Q: The target is archaeal uL29, a protein of the large ribosomal subunit, or possibly one domain of it.

Target sequence: MPILRMSQIREMSREDQERRLEEFRTELSKVKTMIKAGGSIENPGRVKALKKTIARVLTVMREEELAS

Starting nanobody: DVQLVESGGGLVQPGGSLRLSCAASGFSTSKVFWGWFRQAPGKEREFIGAIIGYAEVAFYAVSVKGRFTISRDNSKNTLYLQMNSLRPEDTAVYYCAADDPKGNYPIETDYWGQGTLVTVSS

Predicted starting complex, target first:
């Protein structure tokens, strides 16, 4: 499953960007909790993809803030 | 309202395979921590594995890694557990569980199915 591309993030309202950011941060927190509890990750590349998606949302929000 | 309904349990011989299904309603499966637990007679409930969120990060307990595979079909709102190389020690009631994405307890689950019995015996 693809997460989000930069173009998709740019099409969102700021409200939607903020909501998605909170959802991704909550998701990453759950992943970290499962690792701490001793769970074995099958697909660690997806954790990297999640972190990159968070970074993309923050980048777009920063770009839009600077352009206003 | 959220419902989780397990199916596919039954009697299987050692070394055999079985596929469990968990049909969900009342929430979006792409946003949800969604996984399997089991409870053998006289033992505490054991985490088996889960798929987490939009990234679909998959976790497995060491006891089942390499033998069990979890998958999700979002178009059918269904979580699957493929169990291979089954052993008598895998005999248990298997539960599907999920949490709300906004839940405060990432390890604790908000919703549980009724369970489906798997018996591995000659």
């Amino acid at each position: 499953m693809p997460i989000l591309r930069m173009s998709q993030i740019r099409e969102m309202s700021r409200e939607d960007q903020e909501r998605r950011l909170e959802e991704f941060r909550t998701e990453l927190s759950k992943v970290k909790t499962m690792i701490k509890a001793g769970g074995s990750i099958e697909n660690p590349g997806r954790v990297k993809a999640l972190k990159k998606t968070i970074a993309r949302v923050l980048t777009v929000m920063r770009e839009e803030e600077l352009a206003s | 309202d959220v419902q989780l309904v397990e199916s596919g349990g039954g009697l299987v011989q050692p070394g055999g395979s079985l596929r469990l299904s968990c049909a969900a309603s009342g929430f979006s499966t792409s946003k949800v921590f969604w996984g399997w637990f089991r409870q053998a007679p006289g033992k505490e409930r054991e985490f088996i594995g889960a798929i987490i969120g939009y990234a679909e990060v998959a976790f497995y307990a060491v006891s089942v890694k390499g033998r069990f595979t979890i998958s999700r079909d979002n178009s059918k709102n269904t979580l699957y557990l493929q169990m291979n190389s089954l052993r008598p020690e895998d005999t248990a009631v298997y539960y599907c569980a999920a949490d709300d994405p906004k839940g405060n307890y990432p390890i604790e689950t908000d919703y549980w199915g009724q369970g489906t019995l798997v018996t591995v015996s000659s």

Where do they meet?

A: All structures and binding effects here are computed, not measured. The site covers a helical surface running from the target's charged E23, E27 and K30 to its hydrophobic V31, M34 and V47, plus the loop at G39 to N43. The binder's CDR2 supplies most contacts, helped by CDR1, CDR3 and the framework. Numbering is sequential along each chain, not an antibody scheme.

Q: What does A55→S do in the binder's CDR2?

A: A55 rests against the target's R46 and makes backbone hydrogen bonds with E27 and R46. The candidate is a predicted loss, so the starting design remains the baseline, the best so far. Its pose is too uncertain to supply a reason.

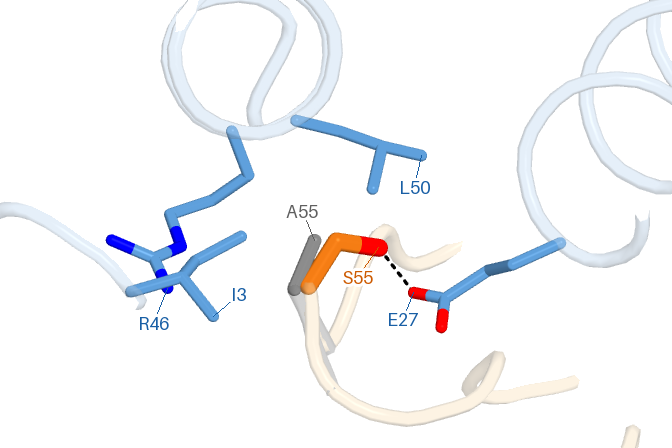
A55→S, with the old side chain gray, the new one orange, and target residues I3, E27, R46 and L50 blue. Each close-up shows one of several predicted models, with close polar atoms joined by dashes; the discussion ignores those that don't recur across predictions.

Q: What about combining Y54→A, A55→S and E56→G in CDR2 with P106→I in CDR3?

A: Besides A55's contacts, this involves Y54's with the target's E23, F24 and E27, E56's backbone bond to N43, and P106's packing against T33. A large predicted loss follows. No reliable pose emerges, and the blame cannot be divided among the substitutions.

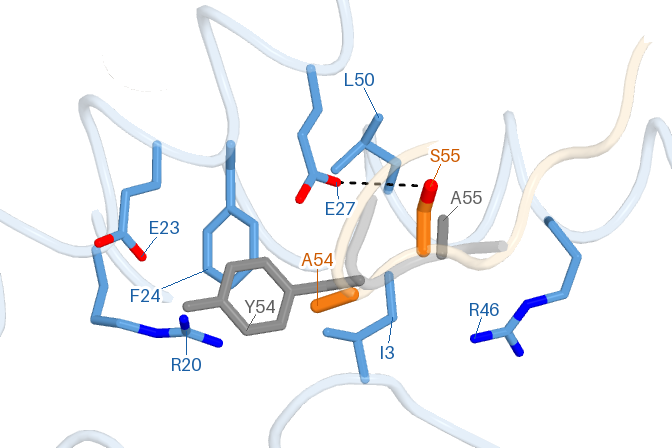
Y54→A and A55→S near target residues E23, F24, E27 and R46.

Q: And D100→V alone?

A: D100, in CDR3, only grazes the target's K30. Replacing it brings a large predicted loss, with no dependable pose to explain it. The aspartate may support the shape of its own loop.

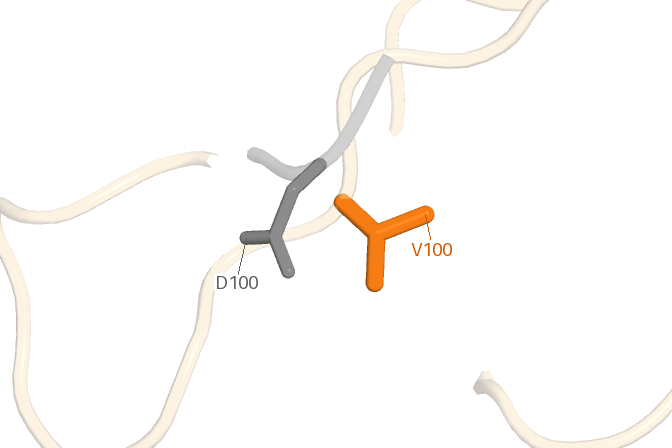
D100→V, with no target residue near enough to draw.

Q: How do Y54→I, A58→I, K102→M and N104→S fare together?

A: In CDR2, Y54 hydrogen-bonds to the target's E23 and lies against E23, F24 and E27, while A58 makes backbone bonds with E42 and N43. K102 and N104, in CDR3, have no steady partner. This is a predicted gain, and all four substitutions enter the baseline.

I58 keeps the backbone bonds and adds packing against E42 and N43. I54 retains only a backbone bond to E27, S104 brushes K30, and M102 stays free. The binder's V32 now meets E27 and K30, although K31 loses its salt bridge to E23, and I52 and A55 shed some packing. Fuller coverage of the target's loop may outweigh that, but no substitution is isolated.

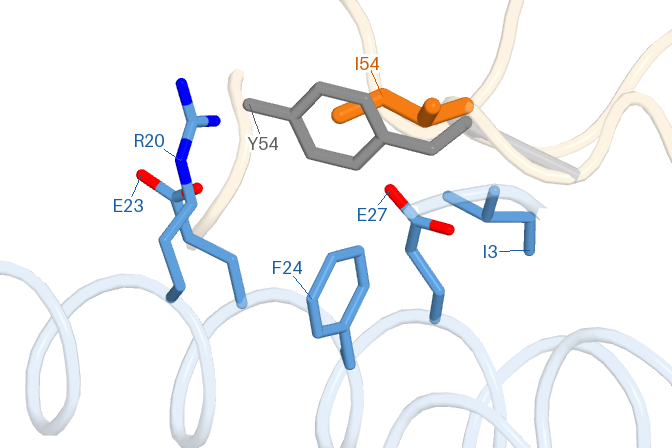
Y54→I beside target residues E23, F24 and E27.

Q: What happens with V32→R in CDR1?

A: V32 sits against the target's E27 and K30. Arginine gives a predicted gain and is carried forward. R32 itself only skims K30, but the binder's K31 recovers its salt bridge with E23 and packs there, and I107 reaches the target's M34. The benefit may be indirect, or reflect added positive charge near an acidic patch.

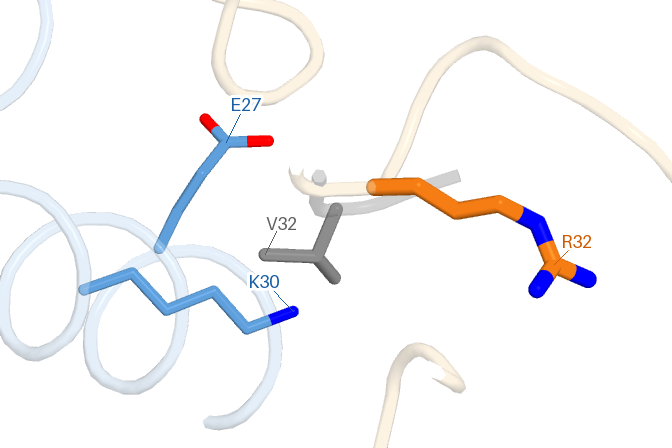
V32→R beside target residues E27 and K30.

Q: Suppose the candidate carries K31→I, G53→A, M102→L and Y105→D?

A: K31 pairs with the target's E23, G53 in CDR2 lightly touches E27, M102 has no steady contact, and Y105 in CDR3 leans on S29. The predicted loss is large. I31 and L102 have no lasting partner, A53 still grazes E27, and D105 makes a backbone bond with K30. Removing the salt bridge is one plausible cause among several.

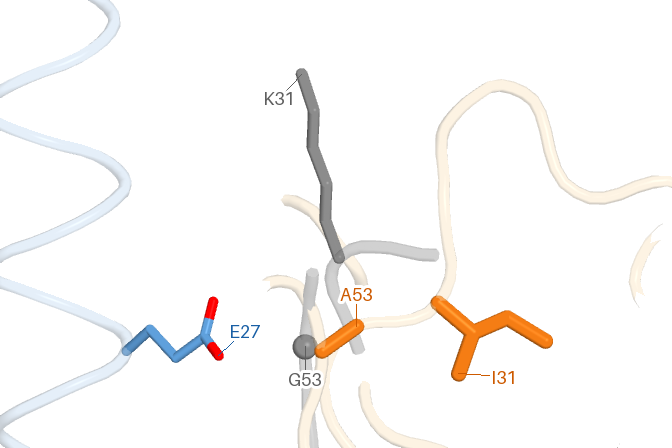
K31→I and G53→A with target residue E27, the old binder overlaid on the new pose.

Q: How does A55→S behave on the present baseline?

A: Here A55 makes just its backbone bonds with the target's E27 and R46. Serine is again a predicted loss. It keeps those bonds, adds a hydrogen bond to E27 and touches L50, while the binder's I58 stops packing against N43. Perhaps accommodating the hydroxyl disturbs the fit along the target's loop.

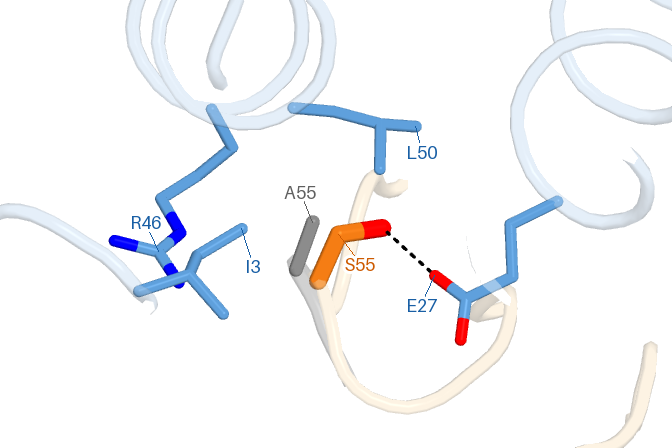
A55→S among target residues I3, E27, R46 and L50.

Q: What of I107→F in CDR3?

A: I107 lies against the target's K30 and M34. The substitution comes out as a predicted loss. F107 keeps M34 but trades K30 for A37, and the binder's I52 also leaves K30. New backbone bonds to that lysine apparently do not repay the packing given up.

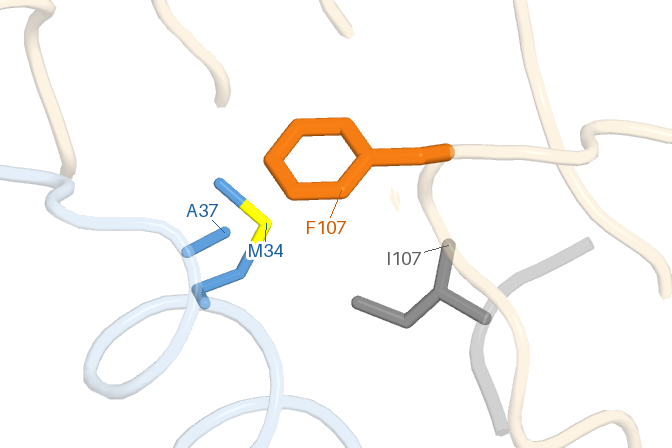
I107→F with target residues M34 and A37, the old binder overlaid on the new pose.

Q: And I54→A, V57→I, M102→P and I107→F as a set?

A: I54 has a backbone bond to the target's E27, and V57 in CDR2 nestles among V31, R46 and V47. M102 is free, while I107 touches K30 and M34. The set produces a large predicted loss. Positions 54 and 57 keep their contacts and P102 makes none, but F107 holds only M34, and the binder's K31 parts from E23. The cost may combine those changes with proline's constraint on CDR3.

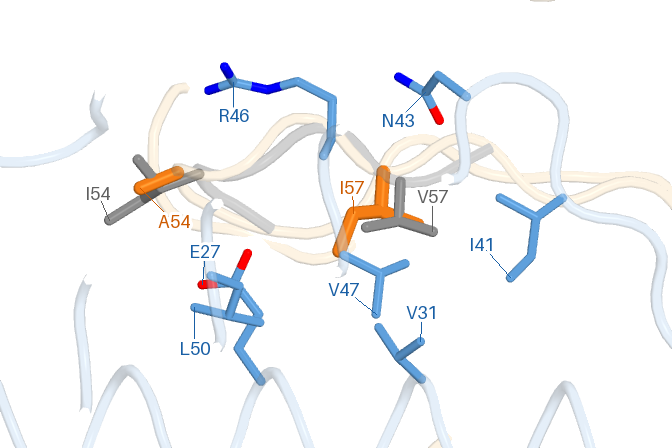
V57→I and I54→A near target residues E27, V31, R46 and V47.

Q: What does P106→I do by itself?

A: P106 rests on the target's T33. Predicted binding is essentially unchanged, and the baseline keeps proline. I106 gives up T33 and just brushes K30, while the binder's Y105 picks up E22 and I54 packs against E27. These shifts may cancel out.

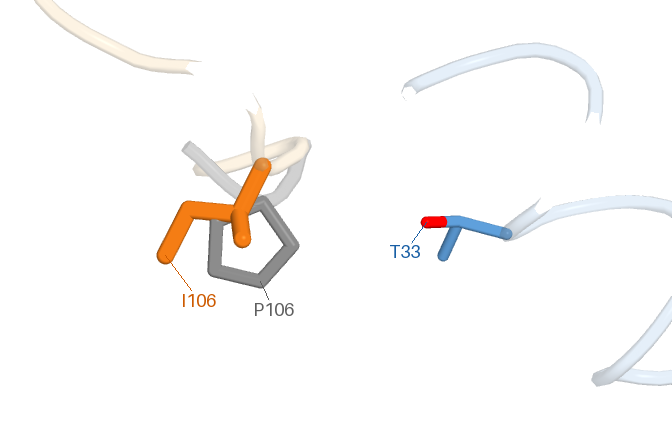
P106→I beside target residue T33.

Q: How about M102→Y?

A: M102 has no steady contact with the target. The result is neither a predicted gain nor a loss, so methionine stays. Tyrosine finds no lasting partner either, which probably explains the indifference.

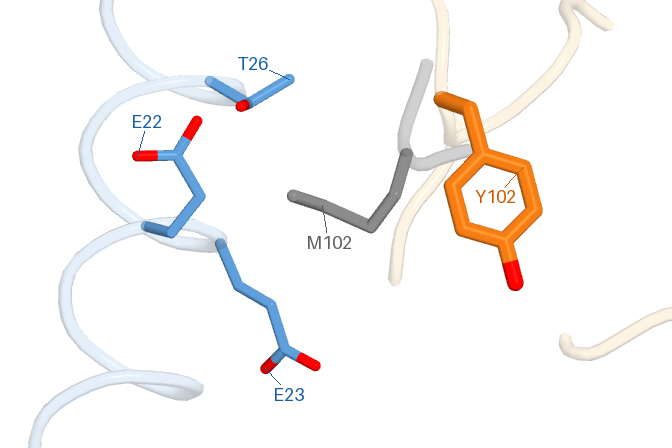
M102→Y with target residues E22, E23 and T26.

Q: What comes of V57→I, D100→T, M102→L and Y105→D?

A: V57 contacts the target's V31, R46 and V47, D100 grazes K30, M102 is unengaged, and Y105 lies on S29. This candidate shows a large predicted loss. I57 and T100 keep the old contacts, L102 skims T26, and D105 has no steady partner. The earlier D100→V result makes position 100 a suspect, though the other substitutions could contribute.

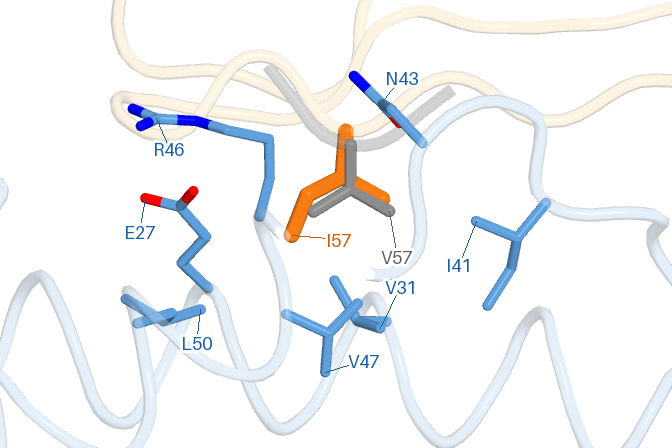
V57→I among target residues V31, I41, R46 and V47.

Q: What if CDR1 takes F33→E?

A: F33 covers the target's M34. Glutamate there means a large predicted loss. E33 forms a salt bridge with K30 but leaves M34, while the binder's K31 loses E23 and F59 loses V31. A new charge pair seems a poor exchange for aromatic packing on this hydrophobic patch.

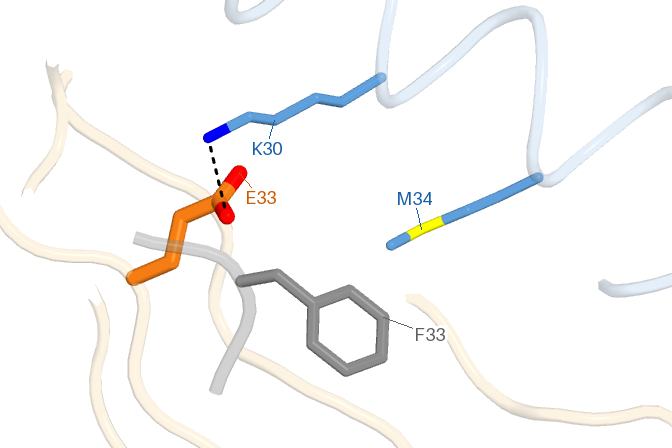
F33→E beside target residues K30 and M34.

Q: And G53→R in CDR2?

A: G53 makes only glancing contact with the target's E27. Arginine leads to a large predicted loss. It forms no salt bridge with E27, and although neighbors gain some packing, the binder's K31 separates from E23 and F59 from I35. A bulky residue here may shift how the binder sits.

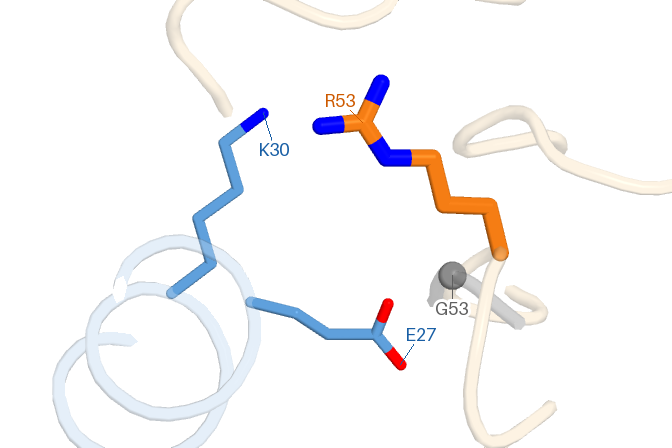
G53→R beside target residues E27 and K30.

Q: What does K31→I do alone?

A: K31 packs and forms a salt bridge with the target's E23, while lying near the like-charged R19. The predicted loss is large. I31 has no steady contact, and the binder's F33 loses M34 as I52 loses K30 and V31. The lysine's attraction to E23 appears to outweigh any repulsion from R19, and may help position its neighbors.

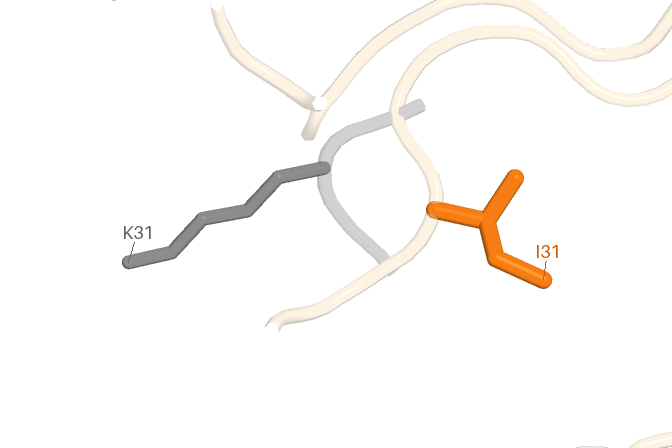
K31→I, the old binder overlaid on the new pose, with no target residue near enough to draw.

Q: How does a candidate with R32→N, I52→L, I54→A and Y105→G compare?

A: R32 brushes the target's K30, I52 in CDR2 spans K30, V31 and M34, I54 has its backbone bond to E27, and Y105 touches S29. Together the substitutions give a large predicted loss. N32 is unengaged, L52 misses M34, A54 keeps its bond, and G105 only skims T26 and K30. Thinner packing is a likely reason, though no single substitution can be blamed.

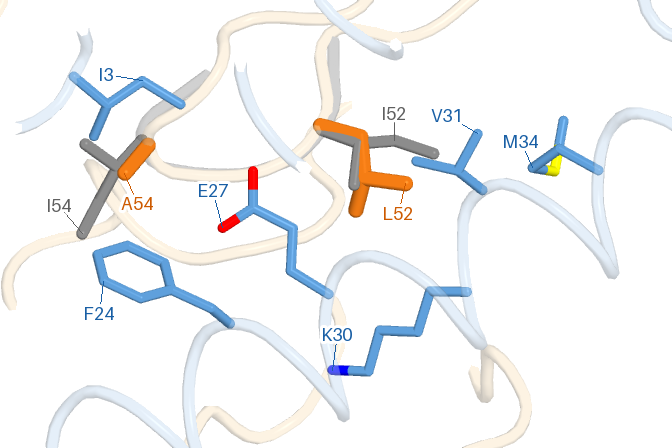
I52→L and I54→A near target residues E27, K30, V31 and M34.

Q: Which design comes out best overall?

A: The one carrying V32→R, Y54→I, A58→I, K102→M and N104→S. It is a large predicted gain over the start, with a moderately confident interface.

Its sequence: DVQLVESGGGLVQPGGSLRLSCAASGFSTSKRFWGWFRQAPGKEREFIGAIIGIAEVIFYAVSVKGRFTISRDNSKNTLYLQMNSLRPEDTAVYYCAADDPMGSYPIETDYWGQGTLVTVSS

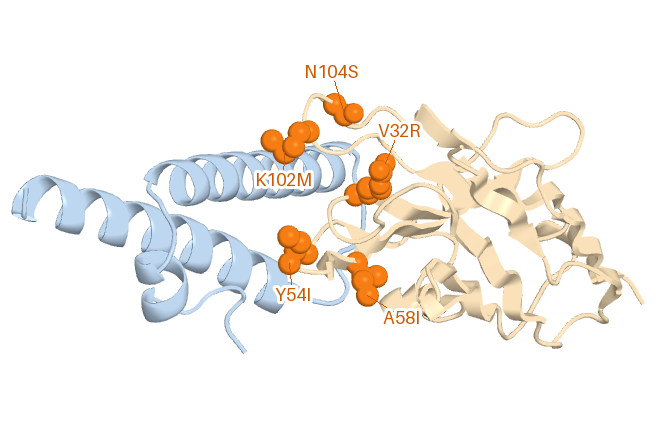
The whole final complex, with the target pale blue, the binder pale orange, and side chains that differ from the start as orange spheres.

Q: So what does this target want from a binder?

A: The predictions favor hydrophobic side chains at the binder's F33, F47, I52, V57, F59 and I107, covering the target's patch around V31 and M34. They favor backbone hydrogen bonds from binder positions 54 to 56, 58 and 60 to the target's E27, R46 and loop, with I58 adding packing. Charges are best matched, with binder K31 against target E23 and binder D99 against target K30, and arginine is preferred to valine at binder position 32.

Within the binder, they disfavor isoleucine at 31, glutamate at 33, arginine at 53, serine at 55, phenylalanine at 107, and replacing D100 despite its slight contact. Tyrosine at 102 and isoleucine at 106 are tolerated. An added hydrogen bond or salt bridge tends to bring no predicted gain when existing packing is lost with it.